Scientist: The target is a carrier domain-containing protein from unclassified Candidatus Micrarchaeota: MSNTTKLAGIITGILGVTEKELRDDRKVGEIPNWDSFNNLQIITSVEEAFGVHFTTDEIINAATYGDVKRLLEKHGVKMD
The starting antibody Fv is: VH: DVQLQESGPGLVKPSQSLSLTCTVTGYSITSDNEWNWIRQFPGNELEWMGYISDDGITRYNPSLKSRISITRDTSKNQFFLQLNPVTTEDTATYYCARINILRGIFDYWGQGTLVTVSA VL: DIKMTQSPSLMSASPGEKVTMTCSASSSVPNIYWYQQKPRSSPKPWIYLTSKLASGVPARFSGSGSGTSYSLTISSMEAEDAATYYCQQGFGSQITFGAGTKLEIK

The two are predicted to dock like this:
């Protein structure tokens, strides 16, 4: 399972949506059910699943689904 | 500049319905934030009541269970609180407030409106 | 749900004193938020994501902590800092606030 598939599985599982909602340029606030509660849950679950720790500035600047992927790459996770 | 303003009756009788309106200017309630109701009791305790999201999904404080409804009118850029039935314990100052999804803080608050529940 | 406990409920400080107040969560949370409220005013966002100052908050304020234990610190008390401070979490199934710490100037 690729890391992109793993990430999408975490997010879709929390939000109750399908992967078609997860386009790289789509703002998190425009993705269904991606609210402030689920955002904290997503960040926490992603950190745990990939063994990474995001800074405060990284969290507040992850405005799109693609930004979350880029954060993982910044932390050494190969996203393919 | 984002502004929120509460409006509605300041006095409600027990067993009746409390209805409040939040009018939002300077930002669309269908954009990427959460539109909340929070109340502050006479002893200054704050209680989050619930929100309606930019996509129309609601979350409610479980303590308010079936008594609360939050709705919106996107054409007027307003969202509403209904609490039914009320008791004297619902006497509080009611605020509407916005949460930014990424920051997770209530960044804009209305001025608050006092609602007294009394016979 | 996650209960937030603030301590002390009331404190006083002289100008220039260091002030520290605490906020404890009944279970681990990833971050907390702080608000300042003065009489007859709505709460103002003060500190978000545990340690980041909201716009316009003086640099003498700081936030720290992790897990269940958090604090707000004022490095040097000023008269304008007299207010009630509330902590808040939004990780659980609902948003919950602490009962507040009222900070008075001596």
């Amino acid at each position: 399972m690729s890391n992109t598939t793993k990430l999408a599985g975490i997010i879709t599982g929390i939000l109750g949506v399908t992967e078609k909602e997860l386009r790289d340029d789509r703002k998190v606030g425009e993705i269904p059910n991606w609210d402030s509660f689920n955002n904290l849950q997503i960040i926490t679950s992603v950190e745990e699943a990939f063994g990474v720790h995001f800074t405060t500035d990284e969290i507040i600047n992850a405005a799109t689904y693609g930004d979350v992927k880029r954060l993982l790459e910044k932390h050494g996770v190969k996203m393919d | 500049d984002v502004q929120l303003q509460e409006s509605g009756p300041g006095l409600v009788k027990p067993s009746q319905s409390l209805s409040l309106t939040c009018t939002v200017t300077g930002y669309s309630i269908t954009s990427d934030n959460e539109w909340n109701w929070i109340r502050q009791f006479p002893g200054n305790e704050l209680e989050w009541m619930g929100y309606i999201s930019d996509d129309g999904i609601t979350r409610y404080n479980p303590s308010l269970k079936s008594r609360i409804s939050i709705t919106r009118d996107t054409s007027k850029n307003q969202f509403f609180l209904q609490l039914n039935p009320v008791t004297t314990e619902d006497t509080a100052t009611y605020y509407c407030a916005r949460i930014n999804i990424l920051r997770g803080i209530f960044d804009y608050w209305g001025q608050g409106t006092l609602v007294t529940v009394s016979a | 749900d996650i209960k937030m406990t603030q301590s002390p409920s009331l404190m006083s400080a002289s100008p220039g004193e260091k002030v520290t107040m605490t906020c404890s969560a009944s279970s681990s949370v990833p971050n907390i938020y702080w608000y300042q409220q003065k009489p007859r005013s709505s709460p103002k966002p003060w500190i978000y994501l545990t340690s980041k100052l909201a716009s316009g908050v003086p640099a003498r304020f700081s936030g720290s902590g992790s897990g269940t234990s958090y604090s707000l610190t004022i490095s040097s008390m000023e008269a304008e800092d007299a207010a009630t401070y509330y902590c808040q979490q939004g990780f659980g199934s609902q948003i919950t606030f602490g009962a507040g710490t009222k900070l008075e100037i001596k």
Where do they meet?

Colleague: On a mostly helical patch. Numbering runs sequentially along each chain, and residues without a VH or VL label are the target's. VH Trp48, VH Tyr51, VH Arg59 and VL Ile95 surround Phe37, beside polar contacts to Asp35 and Ser36, while CDR-H3 rests against Ile60. All structures and outcomes here are computed, with no affinity measurements behind them.

Scientist: Take methionine in place of VL Tyr48, a framework residue grazing Ile60. Is that affinity-enhancing, reducing or neutral?

Colleague: Enhancing, by prediction, so this becomes the parent sequence. Methionine makes no lasting contact, but VL Leu49 now meets Ile59 and VL Lys52 meets Ile60. Removing the ring may let CDR-L2 settle against that helix.

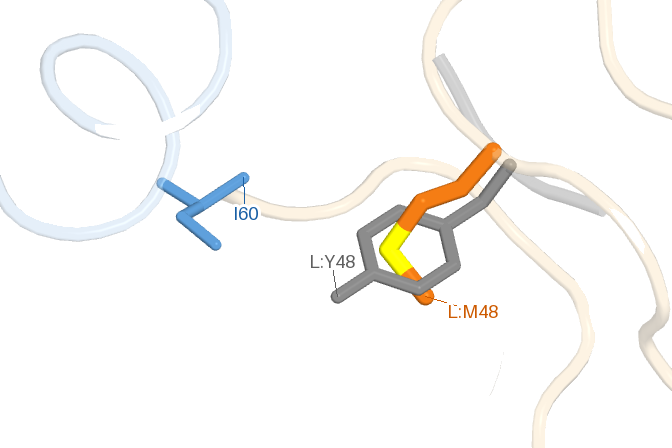
Methionine (orange) in place of VL Tyr48 (gray), with target Ile60 (blue). The close-ups each come from a single predicted structure, whose polar contacts are dashed; the discussion ignores those that don't recur across predictions.

Scientist: Next come glutamate in place of VH Asp54, arginine in place of VH Ile57 and leucine in place of VL Gly90. The aspartate brushes Gly29, the isoleucine has no stable partner, and the glycine skims Phe37 and Leu40. Which way does binding move?

Colleague: Upward in the prediction, and all three carry forward. The leucine, in CDR-L3, presses against Ser36 and Phe37, while glutamate only brushes Gly29 and arginine Asn33. Better packing may help, but no mutation is isolated.

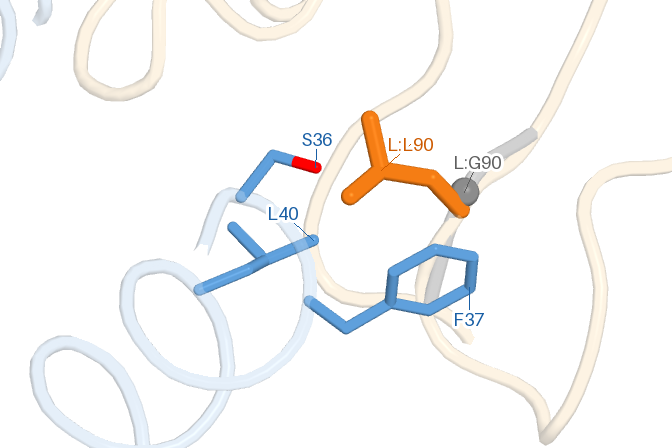
Leucine in place of VL Gly90, with target Ser36, Phe37 and Leu40.

Scientist: Would you keep or drop leucines in place of VH Phe106, which lacks steady contact, and VL Ile95, which touches Phe37?

Colleague: Keep both; predicted binding improves, giving a new parent sequence. VH Leu106 stays off the target, VL Leu95 retains Phe37, and the VL Phe91 backbone gains a hydrogen bond to Gln41. Either mutation might subtly reseat CDR-L3.

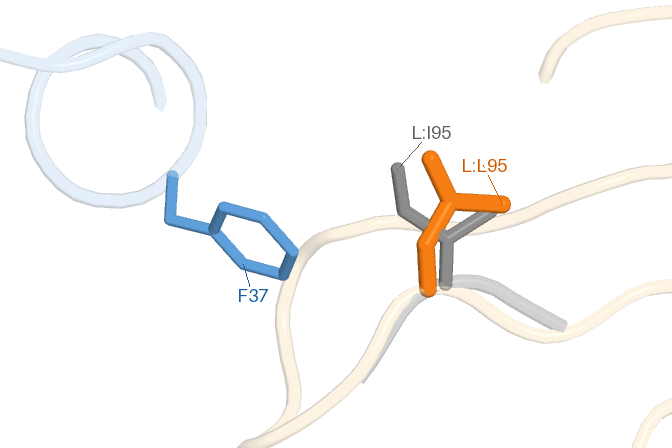
Leucine in place of VL Ile95, with target Phe37.

Scientist: Assume phenylalanine in place of VH Ile101, leucine in place of VL Pro30 and glutamate in place of VL Ser93. The isoleucine contacts Asp35 and Asn39, the proline Leu40 and Thr44, and the serine grazes Phe37. Is binding predicted to drop?

Colleague: Yes, sharply, so the parent sequence stands. Phenylalanine adds Val28, Gly29, Trp34 and Ser36, leucine trades Thr44 for Ile43, and glutamate remains marginal. Contacts with Ala62 and Ile59 disappear, along with the Gln41 hydrogen bond, suggesting that extra bulk displaces other loops.

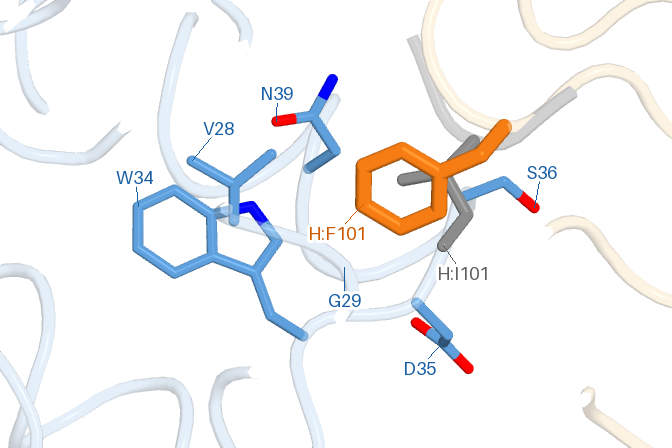
Phenylalanine in place of VH Ile101, with target Trp34, Asp35 and Asn39.

Scientist: Does phenylalanine in place of VH Ile101 impair binding alone?

Colleague: Yes, modelled binding is impaired. The ring reaches the same broad patch, while VL Pro30 loses Thr44. This CDR-H3 position probably suits a smaller side chain: touching more need not mean fitting better.

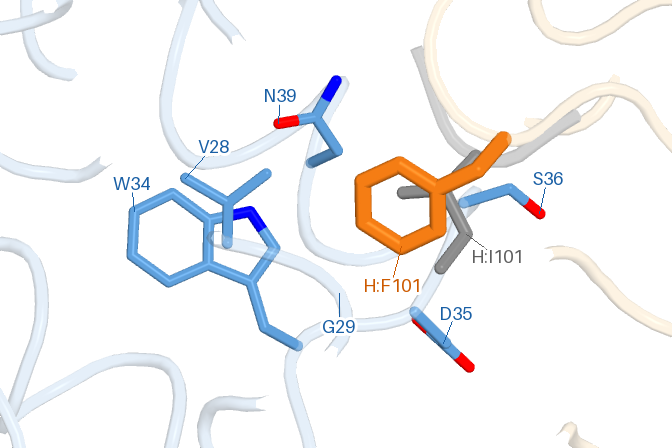
Phenylalanine in place of VH Ile101, with target Val28, Gly29 and Trp34.

Scientist: How would you categorise that phenylalanine plus leucine in place of VL Pro30, the partner of Leu40 and Thr44?

Colleague: Strongly affinity-reducing, by prediction. The ring keeps its contacts, leucine holds only Leu40, and VL Phe91 loses Leu40. Ala62 and Ile59 contacts also go. The larger setback suggests that proline's compact rigidity helps position CDR-L1.

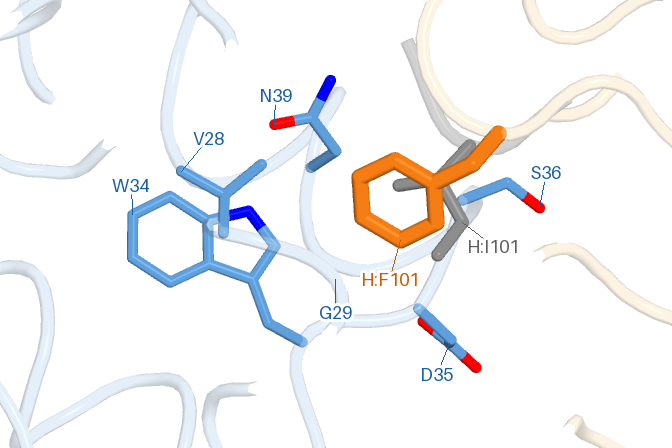
Phenylalanine in place of VH Ile101, with target Asp35, Ser36 and Asn39.

Scientist: Try leucine in place of VL Pro30, with serines in place of VL Lys52 and VL Leu90. The lysine touches Thr56 and Ile60 and salt-bridges Asp57; VL Leu90 covers Ser36, Phe37 and Leu40. Where does binding go?

Colleague: Downward, as computed. VL Leu30 adds Ile43, VL Ser52 hydrogen-bonds to Thr56 but loses the salt bridge, and VL Ser90 retains only Phe37. Lost charge pairing may contribute, though the effects aren't separable.

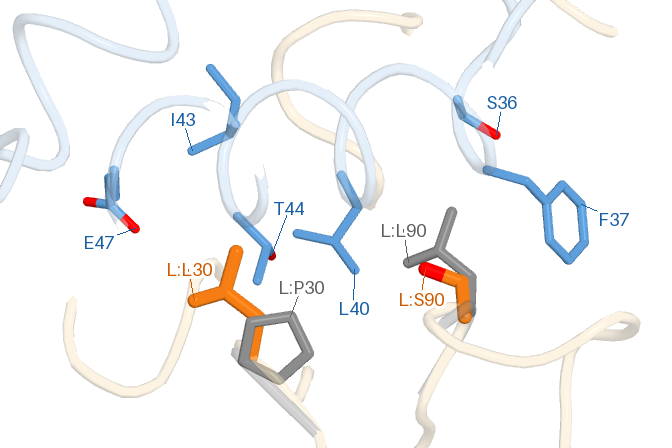
Leucine in place of VL Pro30 and serine in place of VL Leu90, with target Phe37, Leu40 and Thr44.

Scientist: Consider tyrosine in place of VH Glu54, which skims Gly29, leucine in place of VL Pro30, and tyrosine in place of the noncontacting VL Met48. Keep or drop?

Colleague: Drop this variant; predicted binding suffers badly. VH Tyr54 hydrogen-bonds to the Gly29 and Glu30 backbones, and leucine adds Gln41. However, CDR-L2 loses Ile59 and Ile60, possibly because the restored VL tyrosine holds it away.

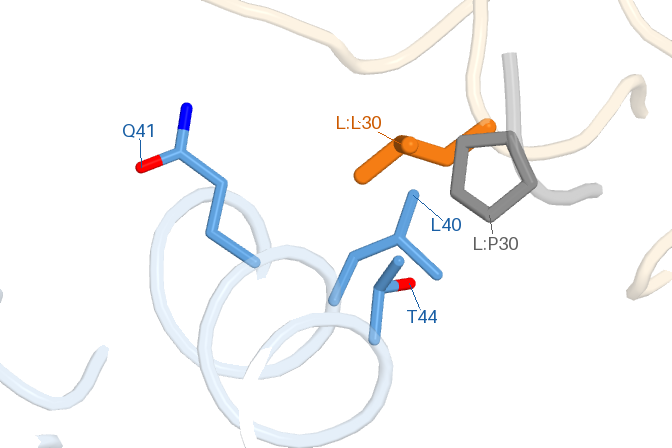
Leucine in place of VL Pro30, with target Leu40, Gln41 and Thr44.

Scientist: Suppose phenylalanine in place of VH Ile101, beside Asp35, accompanies serine in place of VL Leu90, beside Phe37. Is binding expected to fall?

Colleague: Yes, steeply. The ring spreads as before, while serine gives up Ser36 and Leu40. Leucine's packing may matter more when CDR-H3 fits poorly.

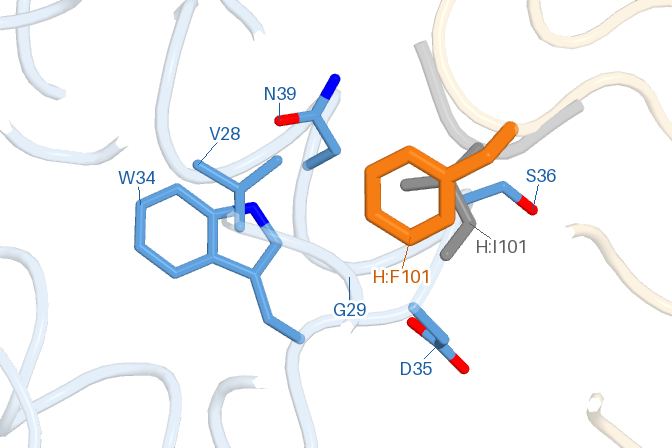
Phenylalanine in place of VH Ile101, with target Trp34, Asp35 and Ser36.

Scientist: Now combine that phenylalanine with isoleucine in place of VH Asp55 and leucine in place of VH Ile105, two positions without steady contacts. Is binding impaired?

Colleague: Yes, in the prediction. Neither addition engages the target, the ring misses Ser36, and the Ile59 contact and Gln41 hydrogen bond go. Phenylalanine alone could explain the decline.

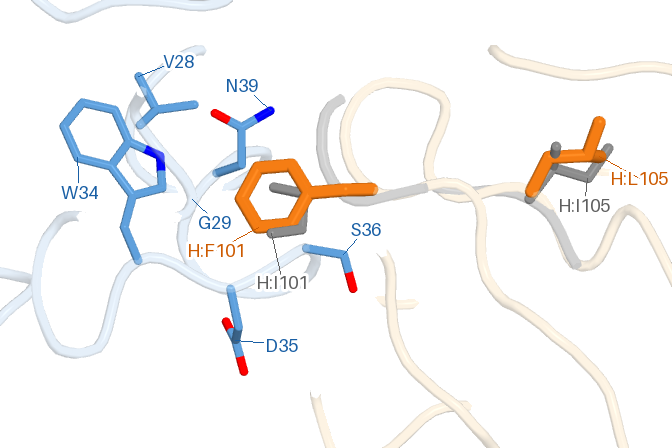
Phenylalanine in place of VH Ile101 and leucine in place of VH Ile105, with target Asp35 and Asn39.

Scientist: Categorise the same phenylalanine with tyrosine in place of VH Glu54, near Gly29.

Colleague: Predicted to be strongly affinity-reducing. Tyrosine bonds to the Gly29 and Glu30 backbones and VH Arg57 to Asn33, but VL loses its Thr44 contact and Gln41 hydrogen bond. Two rings meeting Gly29 may tilt the antibody.

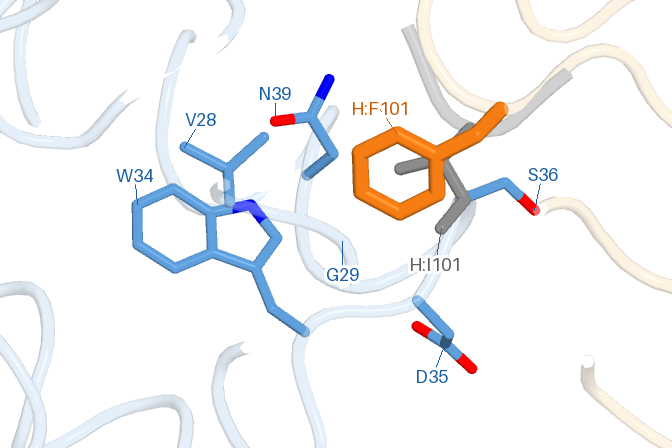
Phenylalanine in place of VH Ile101, with target Gly29, Trp34 and Asp35.

Scientist: Which direction follows from just leucine in place of VL Pro30, against Leu40 and Thr44, and tyrosine in place of the noncontacting VL Met48?

Colleague: Far downward for modelled binding. Leucine keeps both partners and tyrosine grazes Ile60, but CDR-L2 again loses Ile59 and Ile60, and VH Ile101 loses Asn39. That fits an obstructing tyrosine, though leucine may share responsibility.

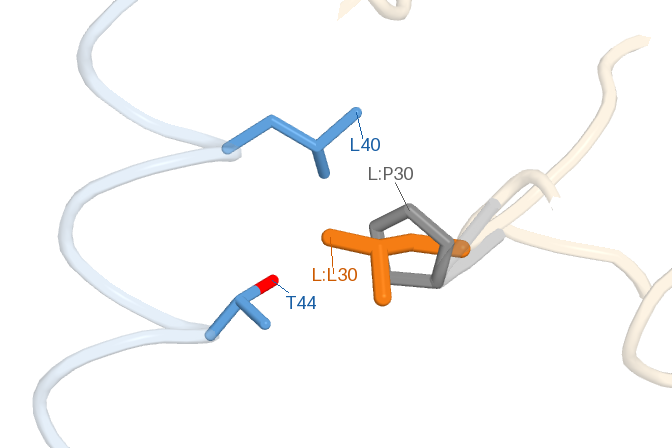
Leucine in place of VL Pro30, with target Leu40 and Thr44.

Scientist: Would you keep tyrosine in place of VH Glu54, at the edge of Gly29, by itself?

Colleague: Either way; predicted binding hardly shifts, and the parent sequence stays. Tyrosine lies against Gly29 and hydrogen-bonds to its backbone, perhaps merely replacing a bond to water.

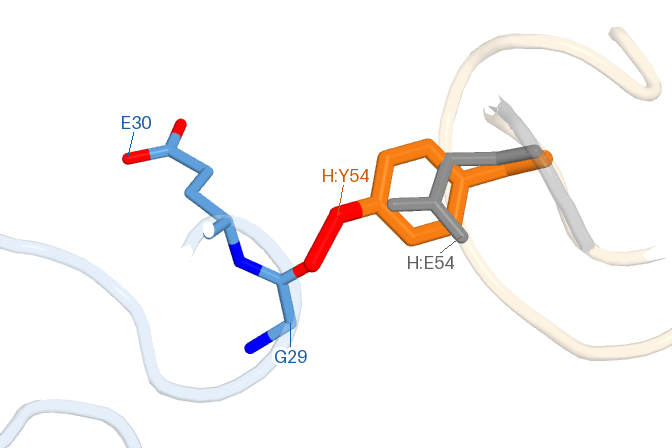
Tyrosine in place of VH Glu54, with target Gly29 and Glu30.

Scientist: Assume that tyrosine plus serine in place of VL Leu90, which covers Ser36, Phe37 and Leu40. Does predicted binding drop?

Colleague: No, it stays about level, and neither mutation is adopted. Tyrosine holds Gly29, and serine touches only Phe37. The leucine's extra packing seems dispensable in this setting.

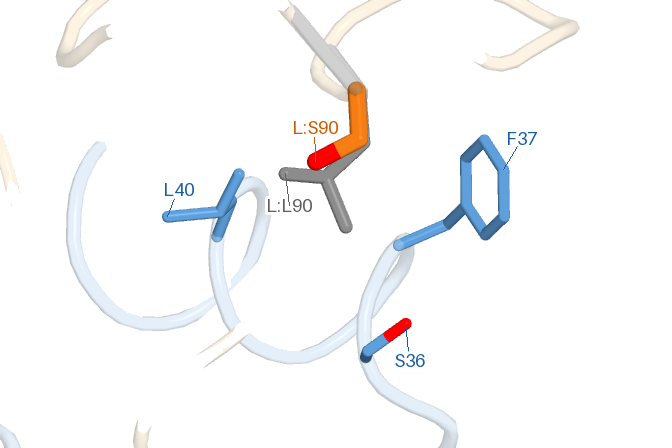
Serine in place of VL Leu90, with target Ser36, Phe37 and Leu40.

Scientist: Does phenylalanine in place of VH Ile101 impair binding alongside serine in place of VL Gln94, which grazes Phe37?

Colleague: Yes, computed binding weakens. Serine remains peripheral, the ring covers its usual patch, and the Gln41 hydrogen bond disappears. Phenylalanine is the likelier cause.

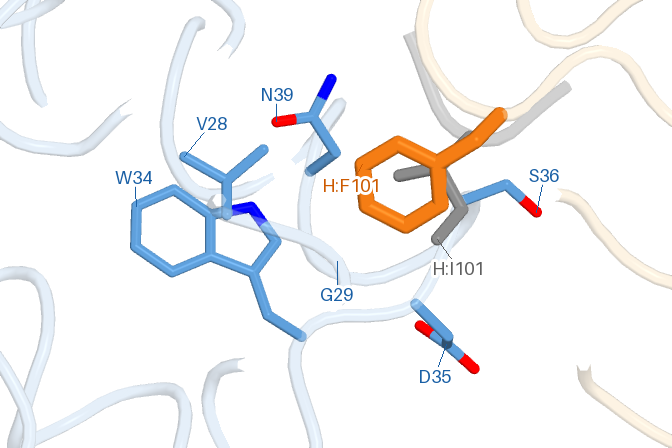
Phenylalanine in place of VH Ile101, with target Val28, Asp35 and Asn39.

Scientist: Categorise isoleucine in place of VH Leu102, which contacts Val28, Ile60, Ala62 and Ala63, with tyrosine in place of VL Gly92, which brushes Phe37.

Colleague: Affinity-reducing, by prediction. Isoleucine loses Ala62, tyrosine gains no partner, and the Asn39 contact and Gln41 hydrogen bond go. Altered branching or lost glycine flexibility could be responsible.

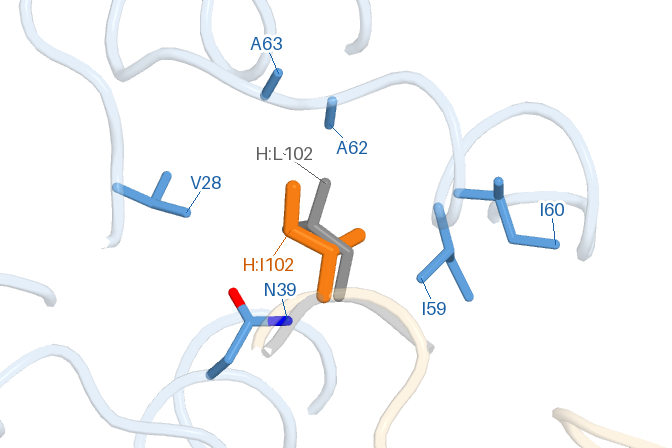
Isoleucine in place of VH Leu102, with target Val28, Ile60, Ala62 and Ala63.

Scientist: Which variant is best overall?

Colleague: The one carrying VH Glu54, VH Arg57, VH Leu106, VL Met48, VL Leu90 and VL Leu95. Its interface is confidently modelled, and its predicted binding far exceeds the start's: VH: DVQLQESGPGLVKPSQSLSLTCTVTGYSITSDNEWNWIRQFPGNELEWMGYISEDGRTRYNPSLKSRISITRDTSKNQFFLQLNPVTTEDTATYYCARINILRGILDYWGQGTLVTVSA VL: DIKMTQSPSLMSASPGEKVTMTCSASSSVPNIYWYQQKPRSSPKPWIMLTSKLASGVPARFSGSGSGTSYSLTISSMEAEDAATYYCQQLFGSQLTFGAGTKLEIK

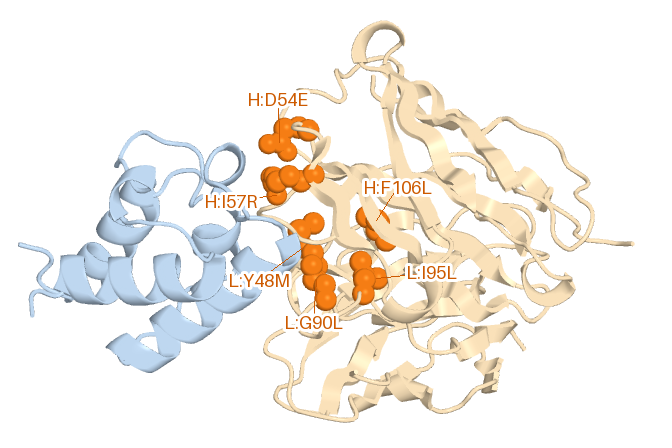
The final complex, with target pale blue, binder pale orange and mutated side chains as orange spheres.

Scientist: What does this target want from a binder?

Colleague: The predictions favor aromatic and aliphatic side chains around Phe37, from VH Trp48, VH Tyr51, VL Leu95 and, less critically, VL Leu90. The favored design pairs positive VH Arg59 and VL Lys52 with Asp35 and Asp57, and hydrogen-bonds VH Glu34 to Ser36 and the VL Phe91 backbone to Gln41. Nonpolar VH Ile101, VH Leu102, VL Pro30 and VL Leu49 complete the fit.

They argue against phenylalanine at VH position 101 and tyrosine at VL position 48, where methionine does better. Leucine at VL position 30 also looks unfavorable, though it never appears alone. Avoid bulk that gains contacts for one loop while costing others theirs.